# Side-chain requirements for a minibinder against a bacterial ABM domain

The starting design is a 64-residue minibinder that lays a four-stranded sheet against a bacterial ABM domain-containing protein. All structures and effects on binding described here are computed predictions rather than measurements.

Target sequence: MFARIVSMQLKPNKSSDFHQLFEKKLLPVLRKQKGFKDEMLFEVAGGPEVMAISIWESREHAEDYARDAYPAVLEDIEGMIEKTPAVKTYLLAYSTFHKWRGPAMFPAQSPNMTPAPGVGGG

Starting design: SDDIPILKITVKDLPDGKKLMRFWEEKDGELTLLFYVIMKDGESEMIFPEVPITPAEAEKALAQ

Co-folded model of the target and the binder:
Amino acid sequence: MFARIVSMQLKPNKSSDFHQLFEKKLLPVLRKQKGFKDEMLFEVAGGPEVMAISIWESREHAEDYARDAYPAVLEDIEGMIEKTPAVKTYLLAYSTFHKWRGPAMFPAQSPNMTPAPGVGGG
Amino acid sequence: SDDIPILKITVKDLPDGKKLMRFWEEKDGELTLLFYVIMKDGESEMIFPEVPITPAEAEKALAQ
């Protein structure tokens, strides 16, 4: 798997607006991307630092996101951040971190978005 | 050598229902703690370490 870490600094008093944009727009964009596995969103207490970590099935999937969708994401957050985010990419070591789930982790499929009762699933 | 480092993620239980999630970079045989996250009761706080840990300390921490 492949990890993409986006480090950013929010402008003063933008944390609530950023989290609202993330939940309503950014996360849905990520969930539509091929090979997207998980997203983590962390912040320093009192700000301004925020780190968004996306997990991808492969390097190619992360690169497709960076080329095809991330530029629009950057435009959407541009008014909330002090400067252009730093982006770093990693080979994710095979680990058992997926055994743990917390409020700052956002998997590719959201179980709280239940479809109509007649939609069968595997 | 390639310039793509390895990310390792470890989770440890702490007292009082807290969890410690640590993010490690491995590059050129060197292991560095990038940052960690303390999680409790649906909240999280990211912390950047002020002092790098030694490679021996990092290996011990990863081995748990």

Backbone hydrogen bonds secure both edges of the binder's sheet: Pro5 and Leu7 pair with target Leu91 and Ala93, and Met46 pairs with target Glu43. Between them, binder Phe23, Phe35 and Val37 cover a hydrophobic face formed by target Met40, Phe42, Met51 and Ile53. Binder Val11, Lys19, Met21 and Met39 gather around target Trp100.

Each variant is compared with its parent, the best design up to that point. Mutations are always in the binder, and target residues are identified as such.

## The sheet edges and the hydrophobic face

Combining Leu7 to Asn, Val11 to Ile and Met39 to Arg renders the binder far less sticky toward the target in the model. No reliable pose emerges. In the parent, Leu7 rests against target Ile5, Tyr90 and Leu92, while Val11 and Met39 touch target Trp100. A polar amide among hydrophobic neighbours is a plausible cost, although the three effects cannot be separated.

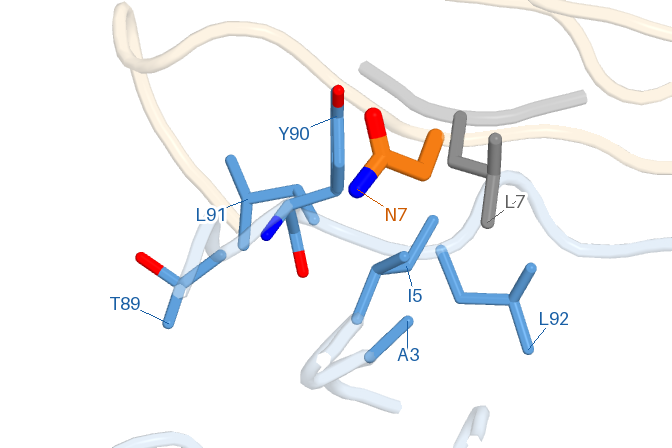
Leu7 to Asn, overlaid on the parent's pose near target Ile5, Tyr90 and Leu92, with the old side chain gray, the new one orange and target residues blue. These views use one predicted model apiece and draw its polar contacts as dashes; only those that persist from model to model count as bonds in the text.

For Ile6 to Glu with Lys19 to Gln, the model expects binding to hold about steady. Glu6 keeps the contact with target Ala93 and adds Leu91, whereas Gln19 lets go of target Trp100. Binder Ile9 gains a backbone hydrogen bond to target Tyr94. Gains and losses may cancel, and neither mutation is kept.

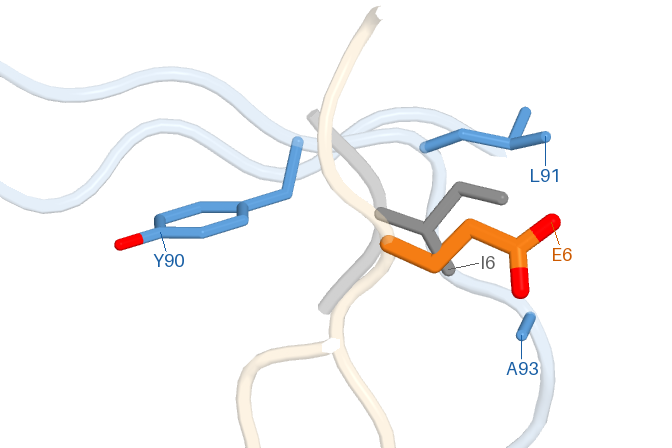
Ile6 to Glu beside target Tyr90, Leu91 and Ala93.

Val37 to Leu with Met46 to Trp is predicted to weaken binding greatly, and the complex cannot be modelled with confidence. Both original side chains touch target Phe42, and Met46 also reaches target Glu43, Val50 and Met51. Enlarging both may overcrowd this region.

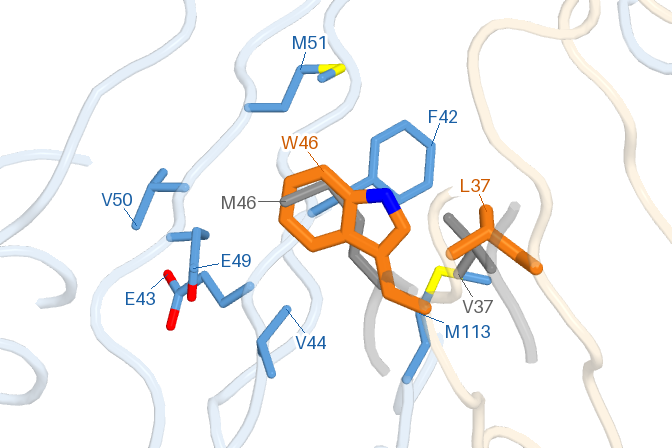
Met46 to Trp and Val37 to Leu, with target Phe42, Glu43, Val50 and Met51.

Next to the parent, the variant carrying Leu7 to Asp and Ile9 to Val is expected to bind much worse. Its placement on the target is uncertain. Burying a carboxylate in place of Leu7 would be costly, and valine offers less surface than Ile9 to target Leu92 and Phe97.

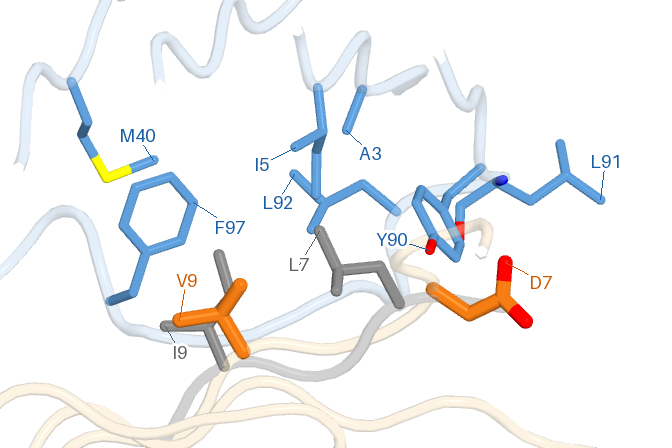
Leu7 to Asp and Ile9 to Val, overlaid on the parent's pose near target Ile5, Leu92 and Phe97.

With Ile4 to Met and Met46 to Tyr, the predicted interface is far poorer than the parent's. The binder shifts, and Met4 trades target Arg59 for Thr89. Tyr46 makes no lasting contact, forfeiting both the packing and the backbone bond to target Glu43. A rigid ring may not fit where flexible methionine does.

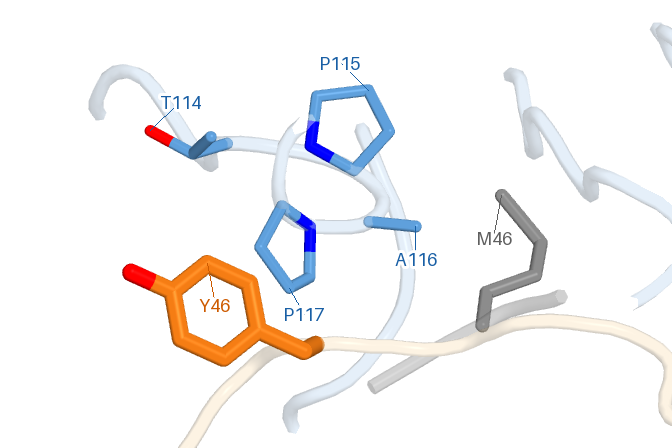
Met46 to Tyr, with the parent overlaid on the new pose, near target Thr114, Pro115, Ala116 and Pro117.

Val37 to Trp with Glu43 to Gln is modelled as a strongly affinity-reducing change. Trp37 retains target Phe42 and adds target Glu43, while binder residue 43 loses its marginal contact with target Pro103. The binder moves, separating its Leu7 from target Ile5 and its Ile9 from target Phe97. The indole may act as a wedge, gaining local contact at the expense of the overall fit.

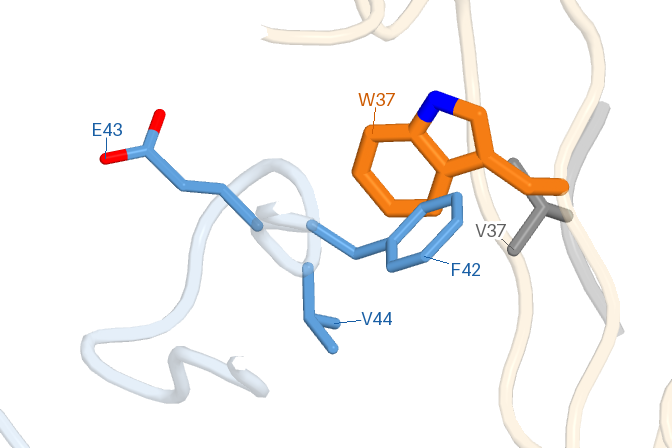
Val37 to Trp beside target Phe42, Glu43 and Val44.

Together, Ile9 to Leu, Phe35 to Glu and Glu45 to Lys make the modelled binder adhere much more weakly, with no dependable pose. Glu35 would put a charge where a phenyl ring covers target Met51 and Ile53. Reshaping residue 9 beside target Leu92 and Phe97, or reversing the charge next to target Ala45, could also contribute.

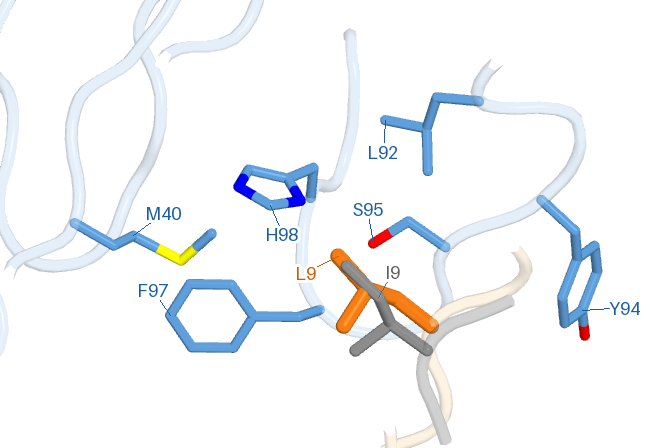
Ile9 to Leu near target Met40, Leu92 and Phe97.

For Ile4 to Met, Ile6 to Glu and Met46 to Leu, the model anticipates little change in binding. Met4 loses target Leu91, which Glu6 picks up. Leu46 preserves the backbone bond to target Glu43 and the packing against Phe42, exchanging target Val50 and Met51 for Val44. Leucine thus appears to fit here, but the parent is retained.

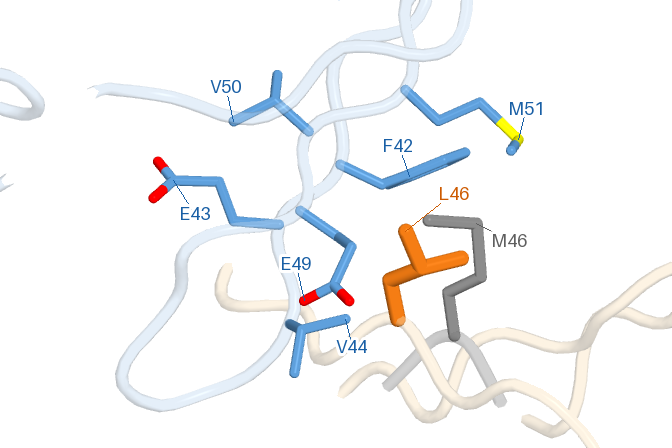
Met46 to Leu among target Phe42, Glu43, Val44 and Met51.

Leu7 to Gln with Phe48 to Tyr is expected to weaken binding sharply. The model finds no convincing arrangement. Tyr48 adds a hydroxyl to a ring that lies against target Val44, Glu49 and Met51. The more suggestive change is at position 7, where Asn, Asp and Gln all coincide with an unresolved pose, though always alongside other mutations.

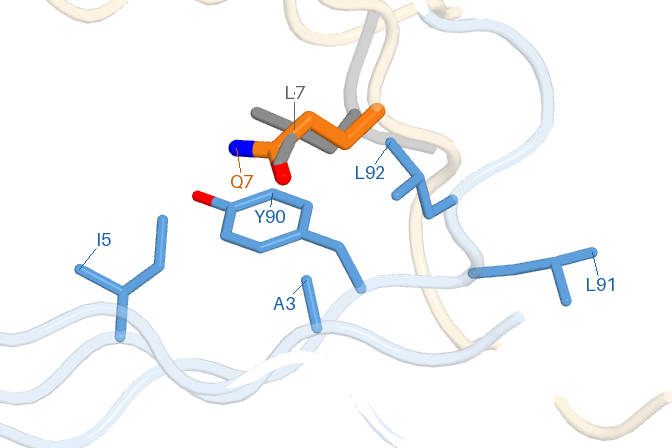
Leu7 to Gln near target Ile5, Tyr90 and Leu92.

## The target's Trp100 loop and the binder's fourth strand

Relative to the parent, the variant with Lys19 to Gln and Met46 to Leu is predicted to bind better. Lys19 only packs against target Trp100, whereas Gln19 also touches target Arg101 and hydrogen-bonds to the backbone of Lys99 and Arg101. An amide, able both to donate and to accept hydrogen bonds, suits an exposed loop backbone. Leu46 contacts target Phe42, Val44 and Met51 and stays bonded to target Glu43, while binder Ile9 pairs with target Tyr94.

Each mutation appears earlier in a neutral variant containing Glu6, so the benefit seems to depend on context and cannot be assigned to either. This variant becomes the parent.

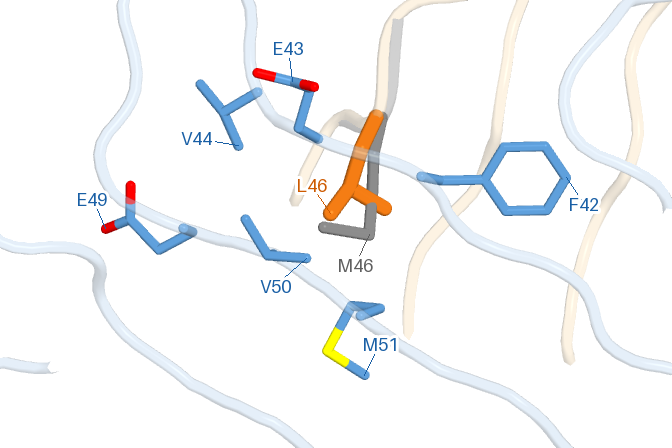
Met46 to Leu, with target Phe42, Glu43, Val44 and Met51.

With Val11 to Leu, Glu45 to Asp and Leu46 to Ala, the computed interface falls below the parent's. Val11 sits against target Thr96, Phe97, Lys99 and Trp100, but Leu11 merely grazes the last two. Binder Asp13 also loses its salt bridge to target Arg101. Asp45 still touches target Ala45. Ala46 maintains backbone pairing but no longer reaches target Phe42 or Met51, so lost packing at both edges is a likely cause.

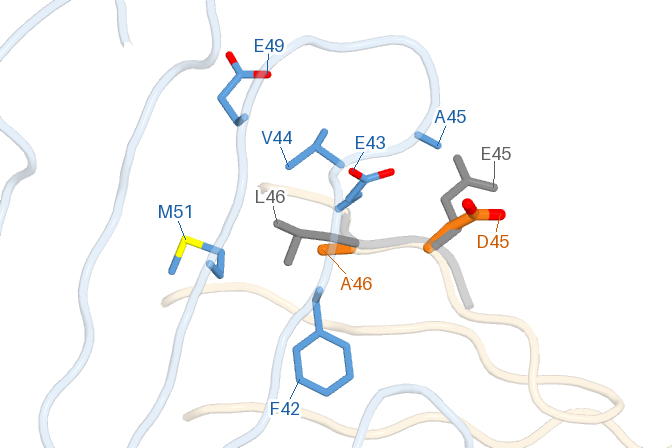
Leu46 to Ala and Glu45 to Asp near target Phe42, Val44, Ala45 and Met51.

Phe23 to Met with Leu46 to Ile is an affinity-reducing change in the model. Ile46 keeps all of leucine's partners. Met23, however, retains only target Met40 and gives up Phe42 and Ile53. This suggests that a broad ring is needed to span the hydrophobic face, although a cost from isoleucine's branching is not excluded.

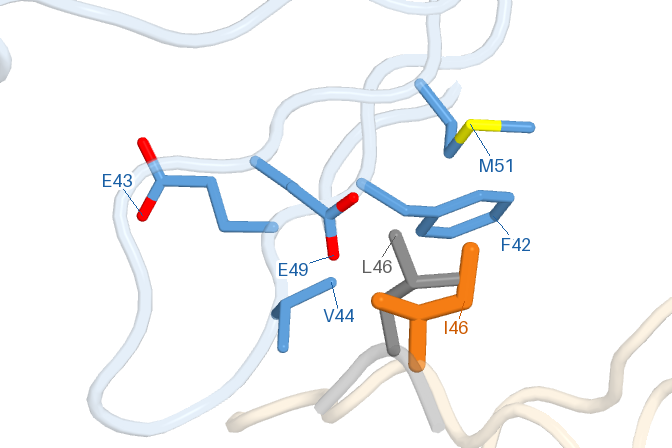
Leu46 to Ile beside target Phe42, Glu43, Val44 and Met51.

Gln19 to His with Phe48 to Ala leaves the binder far less sticky, by prediction. His19 touches target Trp100 but lacks glutamine's hydrogen bonds to the loop, and the salt bridge from binder Asp13 disappears. Ala48 is apparently too short to reach target Val44, Glu49 or Met51. Two separate anchors are therefore lost at once.

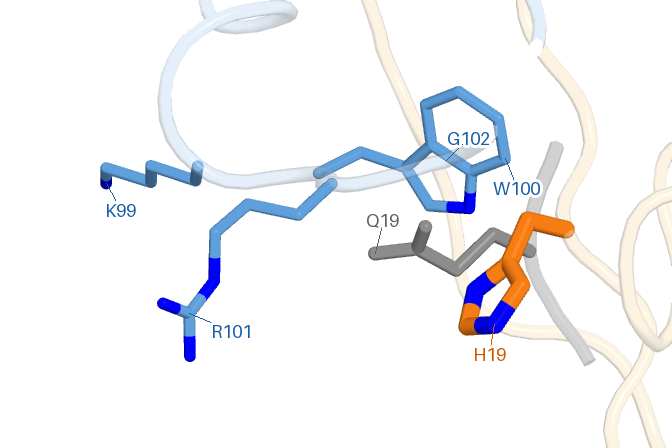
Gln19 to His against target Lys99, Trp100, Arg101 and Gly102.

## The third strand and the flanking loops

For Phe35 to Ala with Met39 to Phe, the model expects binding to stay roughly level. Ala35 keeps target Met51 but loses Ile5 and Ile53. Phe39 extends methionine's contacts with target Trp100 and Gly102 to Arg101 and Pro103. Better coverage of the loop may offset thinner packing on the central face. The pair is not carried forward.

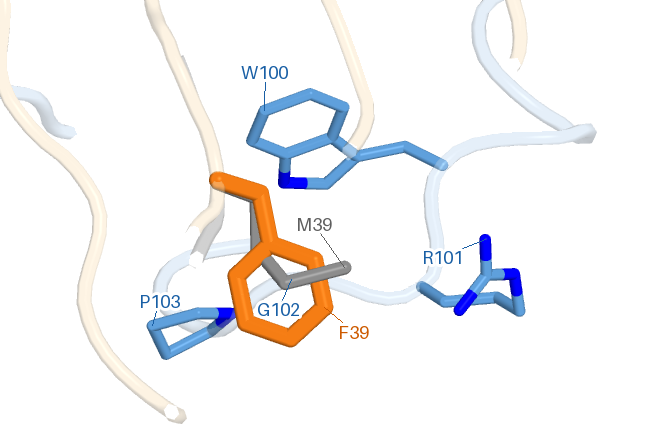
Met39 to Phe along target Trp100, Arg101, Gly102 and Pro103.

The combination of Ile4 to Met, Gln19 to Phe and Leu46 to Tyr is predicted to weaken binding severely. Met4 keeps target Phe2, Arg59 and Tyr90, but neither new ring settles against the target. Phe19 has no side-chain group with which to hydrogen-bond to the loop, and Tyr46 again loses the pairing with target Glu43.

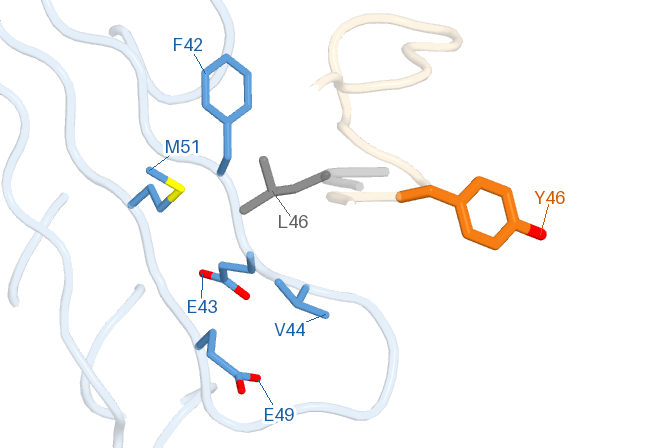
Leu46 to Tyr near target Phe42, Glu43, Val44 and Met51.

Compared with the parent, the variant with Leu20 to Ala, Glu45 to Asn and Phe48 to Ile is expected to bind better. Asn45 adds a hydrogen bond to the backbone of target Ala45, which Glu45 only touches. Ile48 keeps target Val44, Glu49 and Met51, so an aromatic ring seems unnecessary there. Residue 20 stays marginal to target Trp100. The new bond is a plausible but unisolated source of the gain, and all three mutations pass into the parent.

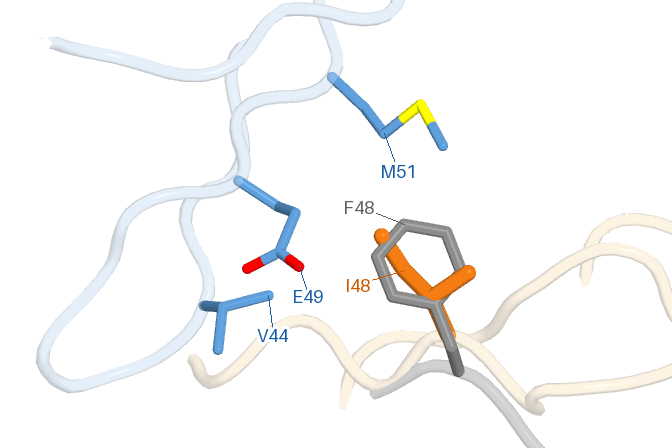
Phe48 to Ile against target Val44, Glu49 and Met51.

With Val37 to Tyr, Met39 to Asn and Leu46 to Asn, the predicted interface is much worse than the parent's. Tyr37 keeps target Phe42 but loses Trp100, and Asn39 loses target Arg101. Asn46, similar in size to leucine but polar, abandons the hydrophobic contacts and the bond to target Glu43. The neighbouring Asn45 hydrogen bond also goes, suggesting that this edge detaches.

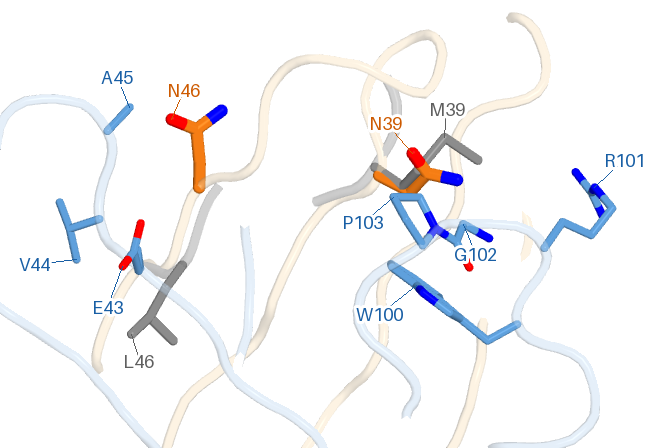
Leu46 to Asn and Met39 to Asn, with target Glu43, Val44, Trp100 and Arg101.

## What the target asks of a binder

The best design overall carries Lys19 to Gln, Leu20 to Ala, Glu45 to Asn, Met46 to Leu and Phe48 to Ile. Its interface is modelled with confidence, and its predicted binding is far better than that of the starting design.

Final design: SDDIPILKITVKDLPDGKQAMRFWEEKDGELTLLFYVIMKDGESNLIIPEVPITPAEAEKALAQ

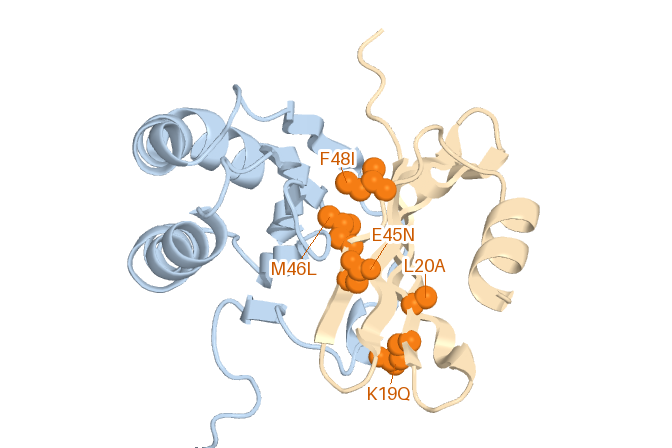
The final complex, with the target pale blue, the binder pale orange and side chains that differ from the start as orange spheres.

The predictions favor a sheet paired to the target's backbone at both edges, with close-fitting hydrophobic side chains between. Because every variant combines mutations, preferences at single positions remain inferences.

Along target residues 91 to 96, the favored binder keeps Leu7, Ile9 and a compact Val11. Over the hydrophobic face it keeps aromatic Phe23 and small Val37, while Phe35 can shrink when paired with Phe39. Position 46 favors leucine or methionine against target Phe42, and position 48 a substantial hydrophobic group such as isoleucine. Polar side chains suit the rim: Gln19 and Asn45 bond to the target's backbone, and Asp13 pairs with target Arg101.

The predictions disfavor polar residues at position 7, charge at 35, larger side chains at 37, histidine or phenylalanine at 19, alanine at 48, and aromatic, polar or very small residues at 46.